Tuning a helical minibinder against ribosomal protein bL21

The target is bL21, a protein of the large ribosomal subunit, from the Patescibacteria group; the sequence here may cover only one domain. The binding site spans several strands and their neighboring loops, and the binder is an 88-residue helical protein. All structures and outcomes below are predictions from a model, with no experiment behind them.

Target sequence: MTKFAVIGTGGKQYLVKEGDVVVVDNLGLEKGAKVSFDTLAVFEDQGKNLEIGRPLLQDKTKGELIENLKGDKIRVGRFKSKVRYRKVRGYRHQLSKVRIIEI

Starting binder: QDEKEYIEALEEFEKLQEELEELGPKNEEIRELFRRYNRVGRRIARALRRAIKPGDKEKMRMGARVLKAIRSHMKEEVEERLKEAEEQ

Predicted complex (target, then binder):
């Protein structure tokens, strides 16, 4: 029997199951840190036994931070440059890789 | 068949928003209840749309059941609150 959860973090929502590895917006934690996620719903295989938060379920979804990482570089600031007076720095979105250990 | 059921569940969820708009101010407590459930339900639906890919019939079947369960739960609670309001 597999448990699923819908979690919320960083203004986004994710469908996860026990044992999943997910990449979410940076959590500001170090490798090995335990994480509790806001949980909107929990259900079992095929959508059975649904529990819905009002608005959230408490202490349902726990994970462990695997690593922090940065996404691909994107350009910010000016987009067309004819000269080198004003340099553009790359921005990389900060992310956290987390293993879901308990639902 | 699973895809159709999933699409129908999404459509039924959208109808819930229309019902909220029709209640008007005179049912503010029930309107607030609908708004709260819609917010949670829309977030769940968004996660399902991200995770359920075209052709994944098993996950589409799962998604349809979850969406139907959310709507059914909302409907039952709203009907209960309406009944209580009429008895006062």
């Amino acid at each position: 029997m597999t448990k699923f959860a819908v979690i919320g973090t960083g203004g986004k929502q994710y469908l996860v199951k026990e044992g999943d590895v997910v990449v979410v917006d940076n959590l500001g934690l170090e490798k090995g840190a335990k994480v509790s996620f806001d949980t909107l719903a929990v259900f079992e295989d095929q959508g059975k036994n649904l529990e819905i938060g009002r608005p959230l379920l408490q202490d349902k979804t726990k994970g462990e931070l695997i690593e922090n990482l940065k996404g691909d570089k994107i350009r910010v600031g000016r987009f067309k440059s004819k000269v080198r007076y004003r340099k553009v720095r790359g921005y990389r979105h900060q992310l956290s890789k987390v293993r879901i250990i308990e639902i | 068949q699973d895809e159709k059921e999933y699409i129908e569940a999404l459509e039924e969820f959208e109808k819930l928003q229309e019902e909220l708009e029709e209640l008007g101010p005179k049912n503010e407590e029930i309107r607030e209840l609908f708004r709260r459930y819609n917010r949670v339900g829309r977030r769940i639906a968004r996660a399902l749309r991200r995770a359920i890919k075209p052709g994944d019939k098993e996950k589409m079947r799962m998604g349809a059941r979850v969406l139907k369960a959310i709507r059914s739960h909302m409907k039952e609670e709203v009907e209960e609150r309406l009944k209580e309001a009429e008895e006062q």

Each mutant of the binder is compared with the baseline, the best design up to that point.

What does I44W/R46T/L48Y do? In the binder's third helix, Ile44 rests against the target's Val6, Leu40 and Ala41, Arg46 hydrogen-bonds to target Gln13, and Leu48 grazes target Leu15. The mutant scores far below the baseline, and the model cannot place it reliably. Two large rings may crowd the interface, though no single mutation can be blamed.

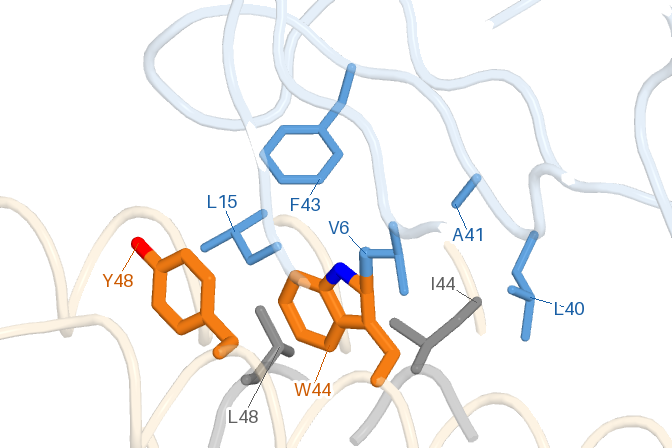
I44W and L48Y near target Val6, Leu15, Leu40, Ala41 and Phe43, with old side chains gray, new ones orange and target residues blue. Each close-up shows one of several predicted models, with close polar atoms joined by dashes; the description keeps to bonds found in a majority of the models.

How does R65M fare? Arg65, in the binder's fourth helix, lies against target Gln46 and hydrogen-bonds to its backbone, close to the like charge of target Lys48. By the model, the mutant is far less likely to bind, and its position is uncertain. Methionine removes the repulsion but also the hydrogen bond, which may matter more in this design.

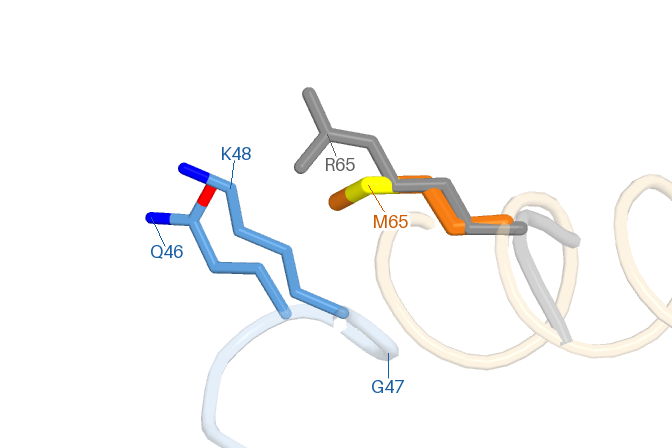
R65M laid onto the baseline's pose, beside target Gln46, Gly47 and Lys48.

What about L48F, at the binder leucine that only brushes target Leu15? This mutant scores far above the baseline and replaces it. Phe48 settles against the target's Leu15 and Phe43, probably filling hydrophobic space that leucine left open. Elsewhere, binder Arg50 gains contact with target Lys12 and Tyr14, while binder Ala69 leaves target Leu50.

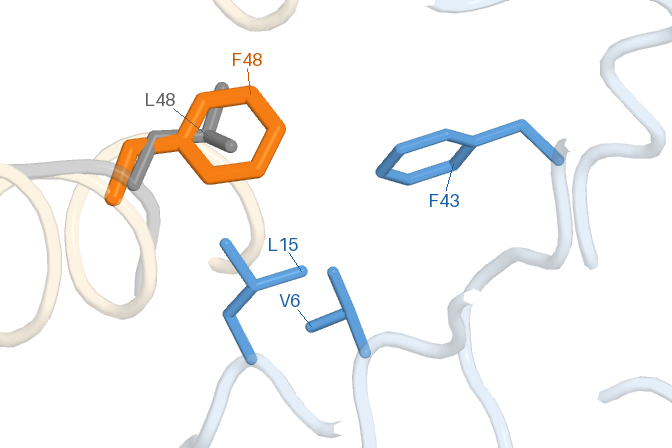
L48F with target Val6, Leu15 and Phe43.

What follows from Y37M, given that Tyr37 in the binder's second helix hydrogen-bonds to target Arg54? The result is a score far below the baseline. Met37 makes no lasting contact with the target. It lacks tyrosine's hydroxyl and ring, so the binder probably loses an anchor on this loop.

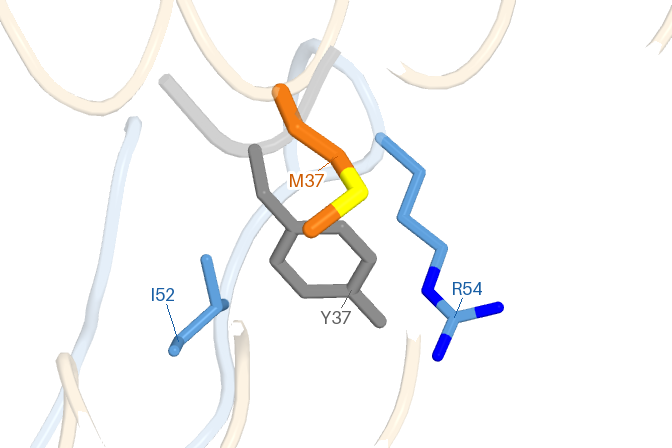
Y37M near target Ile52 and Arg54.

How does the binder respond to R43A/I44A/M62A? Its Arg43 touches target Gln13 and Leu40, Ile44 touches target Val6 and Ala41, and Met62 touches target Phe4, Phe43 and Gln46. The model finds the mutant much less likely to bind. Ala43 keeps only Gln13, Ala44 hardly reaches Val6, and Ala62 loses steady contact. The combined loss of packing is the likely cause.

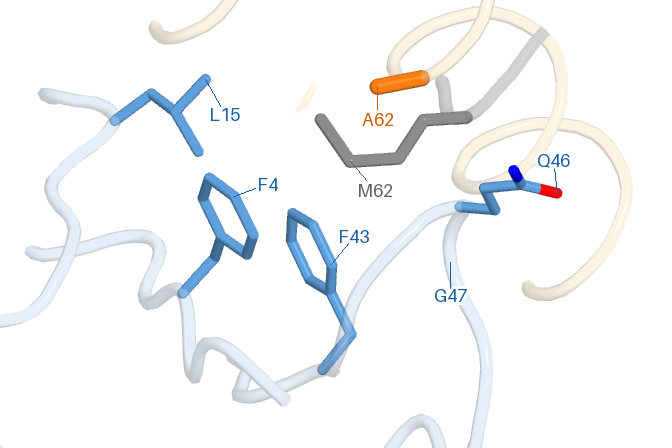
M62A with target Phe4, Leu15, Phe43, Gln46 and Gly47.

What happens with F48Q, where the binder's ring meets target Leu15 and Phe43? The mutant falls far below the baseline, with no dependable bound arrangement. A polar amide is probably a poor partner for these hydrophobic side chains.

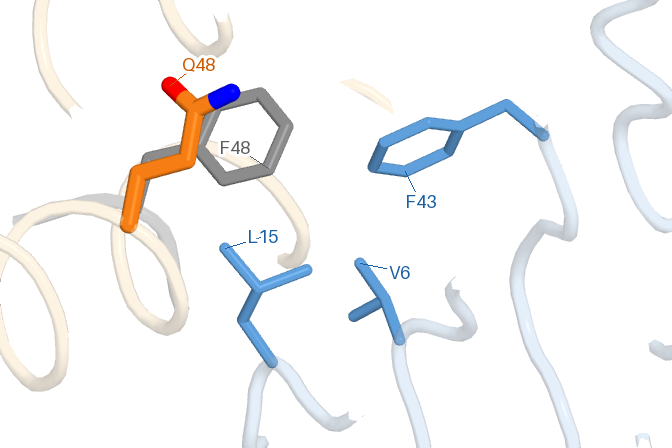
F48Q with target Val6, Leu15 and Phe43.

Where does R46E/R50G/H73P land? Binder Arg46 now only skims target Gln13, Arg50 lies along target Lys12 and Tyr14 and hydrogen-bonds to the Gln13 backbone, and His73 touches target Ile52. It scores far below the baseline. Glu46 still skims Gln13, but Gly50 and Pro73 lose steady contact, and binder Glu77 loses its salt bridge to target Arg54. Glycine and proline both tend to destabilize helices, which may add to the damage.

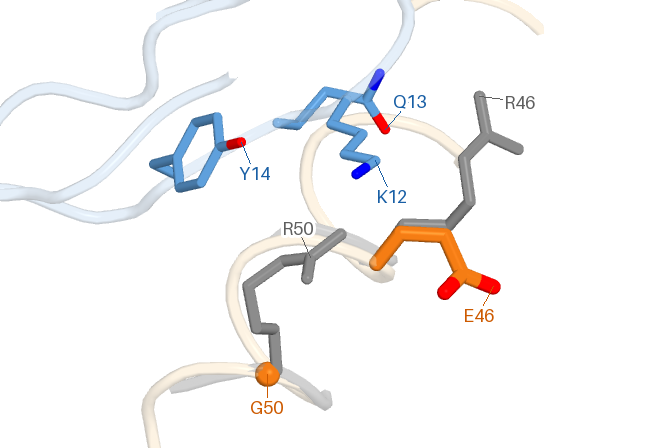
R50G and R46E beside target Lys12, Gln13 and Tyr14.

What is the effect of R43H/I44F/R46Q? The binder's Arg43 contacts target Gln13 and Leu40, Ile44 contacts target Val6 and Ala41, and Arg46 lightly touches Gln13. Binding is far less likely, by the model, which finds no convincing placement. A ring at position 44 may be too bulky, although the two arginine replacements could also be responsible.

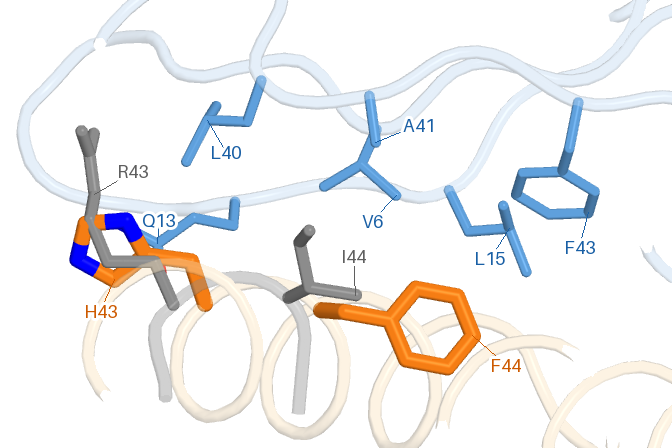
I44F and R43H with target Val6, Gln13, Leu15, Leu40, Ala41 and Phe43.

And I44V, which removes one carbon from the binder side chain facing target Val6 and Ala41? It scores about level with the baseline, so Ile44 stays. Val44 keeps Val6 but no longer reaches Ala41, suggesting that this second contact is dispensable. Elsewhere, binder Lys59 meets target Leu15, and binder Ala69 takes over from Val66 against target Leu50.

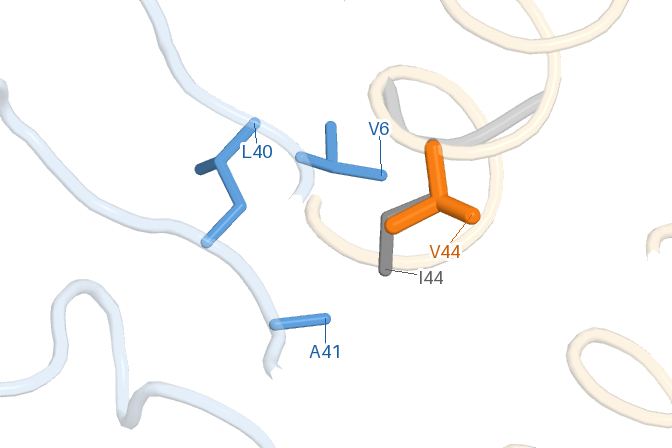
I44V with target Val6, Leu40 and Ala41.

What does F48W make of the binder's contact with target Leu15 and Phe43? This mutant is far less likely to bind, by the model. Trp48 still touches both residues, so the contacts do not explain the drop. Its larger ring may fit awkwardly between the two proteins.

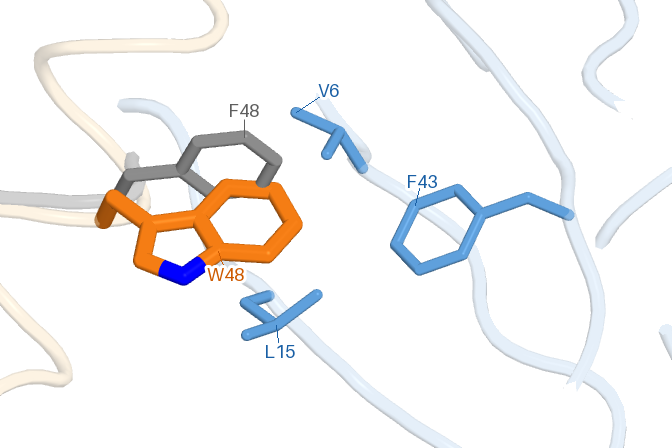
F48W with target Val6, Leu15 and Phe43.

How does A47Y do, at a third-helix alanine of the binder that sits against target Val6, Gln13 and Tyr14? It scores far below the baseline and cannot be positioned with confidence. The helix probably comes so close to the strands here that a tyrosine has no room.

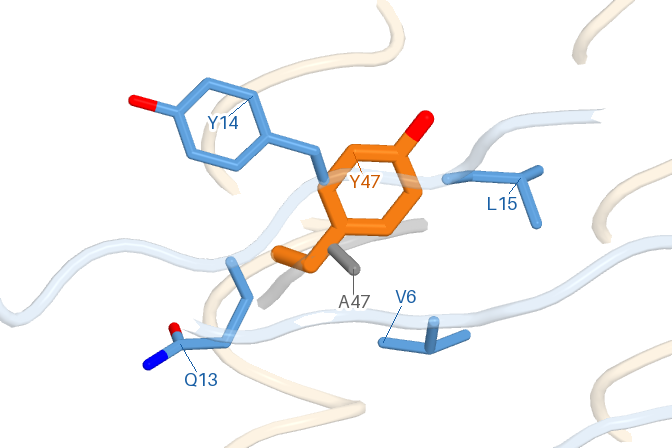
A47Y with target Val6, Gln13, Tyr14 and Leu15.

What comes of R50H/M62K/R65M? Binder Arg50 touches target Lys12 and Tyr14 and hydrogen-bonds to the Gln13 backbone, Met62 meets target Phe4, Phe43 and Gln46, and Arg65 now lies against target Gly47. The mutant scores above the baseline, and all three mutations are carried forward. His50 only grazes Gln13 and Tyr14, Lys62 has no stable contact, and Met65 rests on Gln46. Binder Val66, Ile70 and Met74 gain contacts with target Gln46, Leu50 and Ile52, respectively, while binder Ile44, Phe48 and Val66 part from target Ala41, Phe43 and Gly47.

The fourth helix may be seated better along the loop, but no one mutation can take the credit. R65M alone did badly in the starting design, so its effect seems to depend on its surroundings.

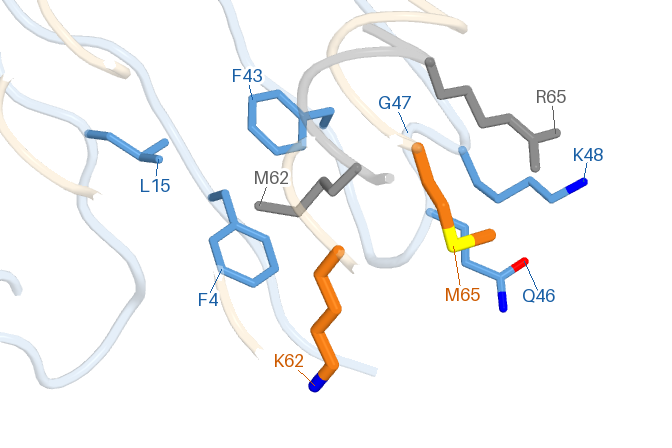
M62K and R65M with target Phe4, Leu15, Phe43, Gln46, Gly47 and Lys48.

How does R46Q/A47E/A69N compare? Binder Arg46 contacts target Gln13, Ala47 sits against target Val6, Gln13 and Tyr14, and Ala69 brushes target Gln46, Gly47 and Leu50. The model makes it far less likely to bind and gives no trustworthy complex. A larger, charged residue at the snug position 47 is a plausible cause, though it is not tried alone.

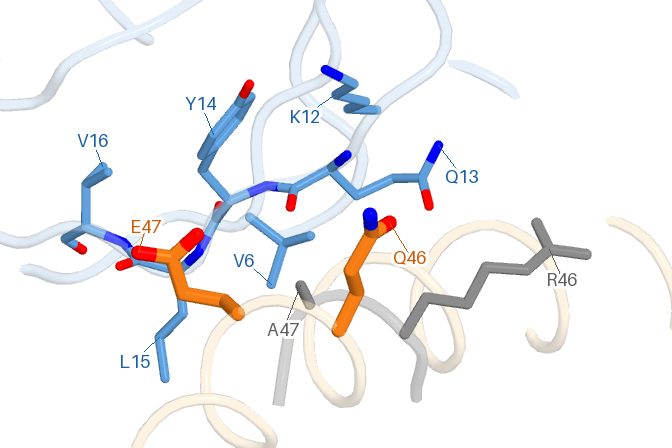
A47E and R46Q laid onto the baseline's pose, with target Val6, Lys12, Gln13, Tyr14, Leu15 and Val16.

What does Y37E/I44F/F48G bring? Binder Tyr37 lies against target Ile52 and Arg54 and hydrogen-bonds to the latter, while Ile44 meets target Val6 and Phe48 meets target Leu15. The score is far below the baseline, and the binding arrangement is unresolved. Glutamate could in principle pair with Arg54, but removing two interface rings and adding one at position 44 probably disrupts the fit.

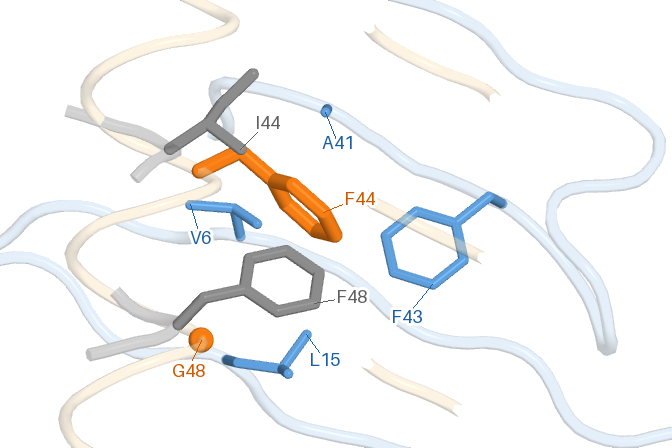
I44F and F48G laid onto the baseline's pose, with target Val6, Leu15, Ala41 and Phe43.

What about R46K/F48E/V66L? The binder's Arg46 touches target Gln13, Phe48 touches target Leu15, and Val66 touches target Phe43 and Gln46. This mutant scores far below the baseline, with no reliable placement. A charge beside hydrophobic Leu15 is the likeliest problem, in keeping with F48Q, though the other mutations may contribute.

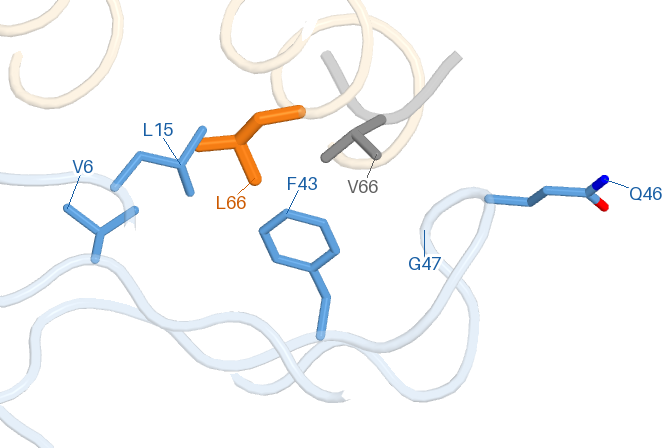
V66L with target Val6, Leu15, Phe43, Gln46 and Gly47.

How does V40I fare, adding one carbon where the binder's third helix meets target Leu40 and Pro55? It is less likely to bind, by the model. Ile40 keeps Pro55 but trades Leu40 for target Ile52 and Gly53. Binder Tyr37 loses its packing against target Arg54, and binder Ala47 loses target Val6, so the extra bulk may nudge the helices out of place.

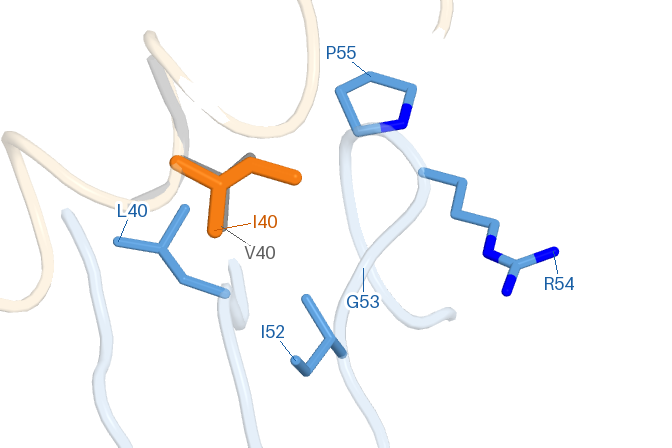
V40I with target Leu40, Ile52, Gly53, Arg54 and Pro55.

What happens with Y37W/V40I/F48W? Binder Tyr37 contacts target Ile52 and hydrogen-bonds to target Arg54, Val40 contacts target Leu40 and Pro55, and Phe48 contacts target Leu15. The mutant scores far below the baseline, and the model cannot settle where it sits. V40I and F48W each did harm alone, so the result says little about Trp37.

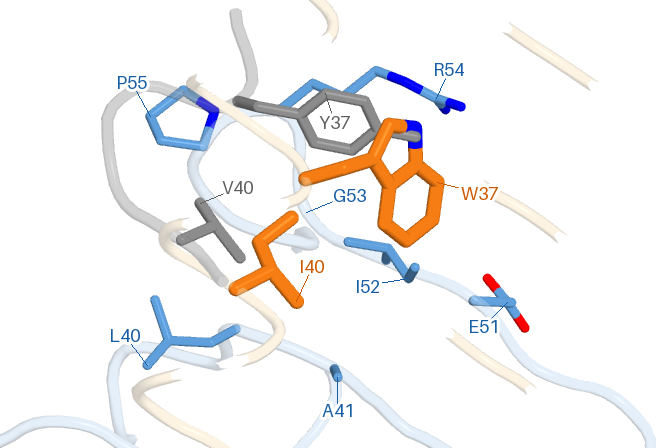
Y37W and V40I laid onto the baseline's pose, with target Leu40, Ala41, Glu51, Ile52, Gly53, Arg54 and Pro55.

What does K59H do, at a lysine in the binder's fourth helix that has no persistent target contact? By the model, binding becomes far less likely, and no clear bound position emerges. The contacts do not explain this. An effect on the binder's own fold is possible, since histidine favors helices less than lysine does.

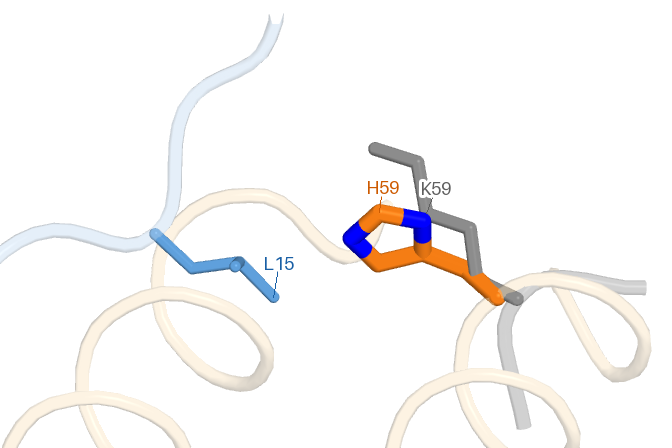
K59H laid onto the baseline's pose, with target Leu15.

How does R36N do, where Arg36 in the binder's second helix lies against target Arg54? Its score is essentially unchanged from the baseline, and Arg36 is kept. Asn36 also touches Arg54, which suggests that this contact needs neither arginine's length nor its charge.

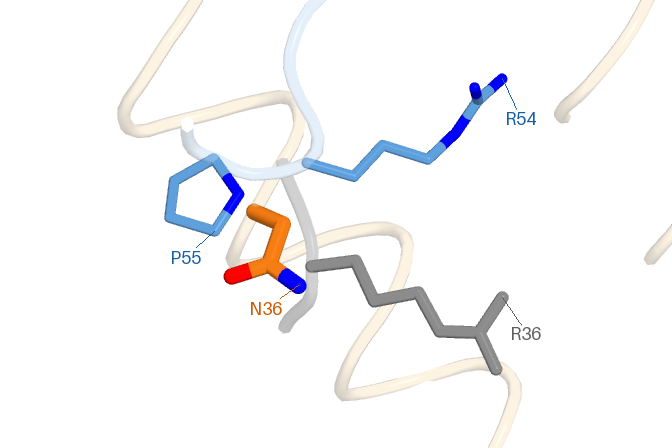
R36N with target Arg54 and Pro55.

The best design overall carries L48F/R50H/M62K/R65M. It scores far above the starting binder, and its interface is predicted with confidence.

Final binder: QDEKEYIEALEEFEKLQEELEELGPKNEEIRELFRRYNRVGRRIARAFRHAIKPGDKEKMRKGAMVLKAIRSHMKEEVEERLKEAEEQ

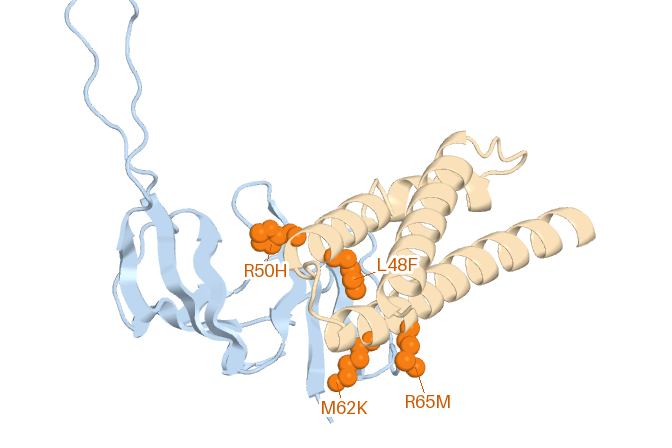
The final complex, with the target pale blue, the binder pale orange and the side chains that differ from the start as orange spheres.

The predictions favor closely sized hydrophobic side chains against this target's strands. Phenylalanine at binder position 48, facing target Leu15, gives the clearest gain and does much better than leucine, glutamine or tryptophan. Position 47 appears to need something as small as alanine against target Val6, Gln13 and Tyr14. Position 44 accepts isoleucine or valine against Val6, and position 40 prefers valine to isoleucine beside target Leu40 and Pro55.

Along the loops, the model favors binder Tyr37 hydrogen-bonding to target Arg54, which also forms a salt bridge with binder Glu77. In the best design, binder Met65, Val66, Ile70, His73 and Met74 cover target Phe43, Gln46, Leu50 and Ile52. His50, Lys62 and Met65 in the binder are supported only as a set, while position 36 takes arginine or asparagine equally well.

The predictions argue against polar or oversized residues at binder position 48, bulk at 47, methionine at 37 and histidine at 59. With less certainty, because these appear only in combinations, they also disfavor aromatic rings at 44 and glycine or proline within the contacting helices.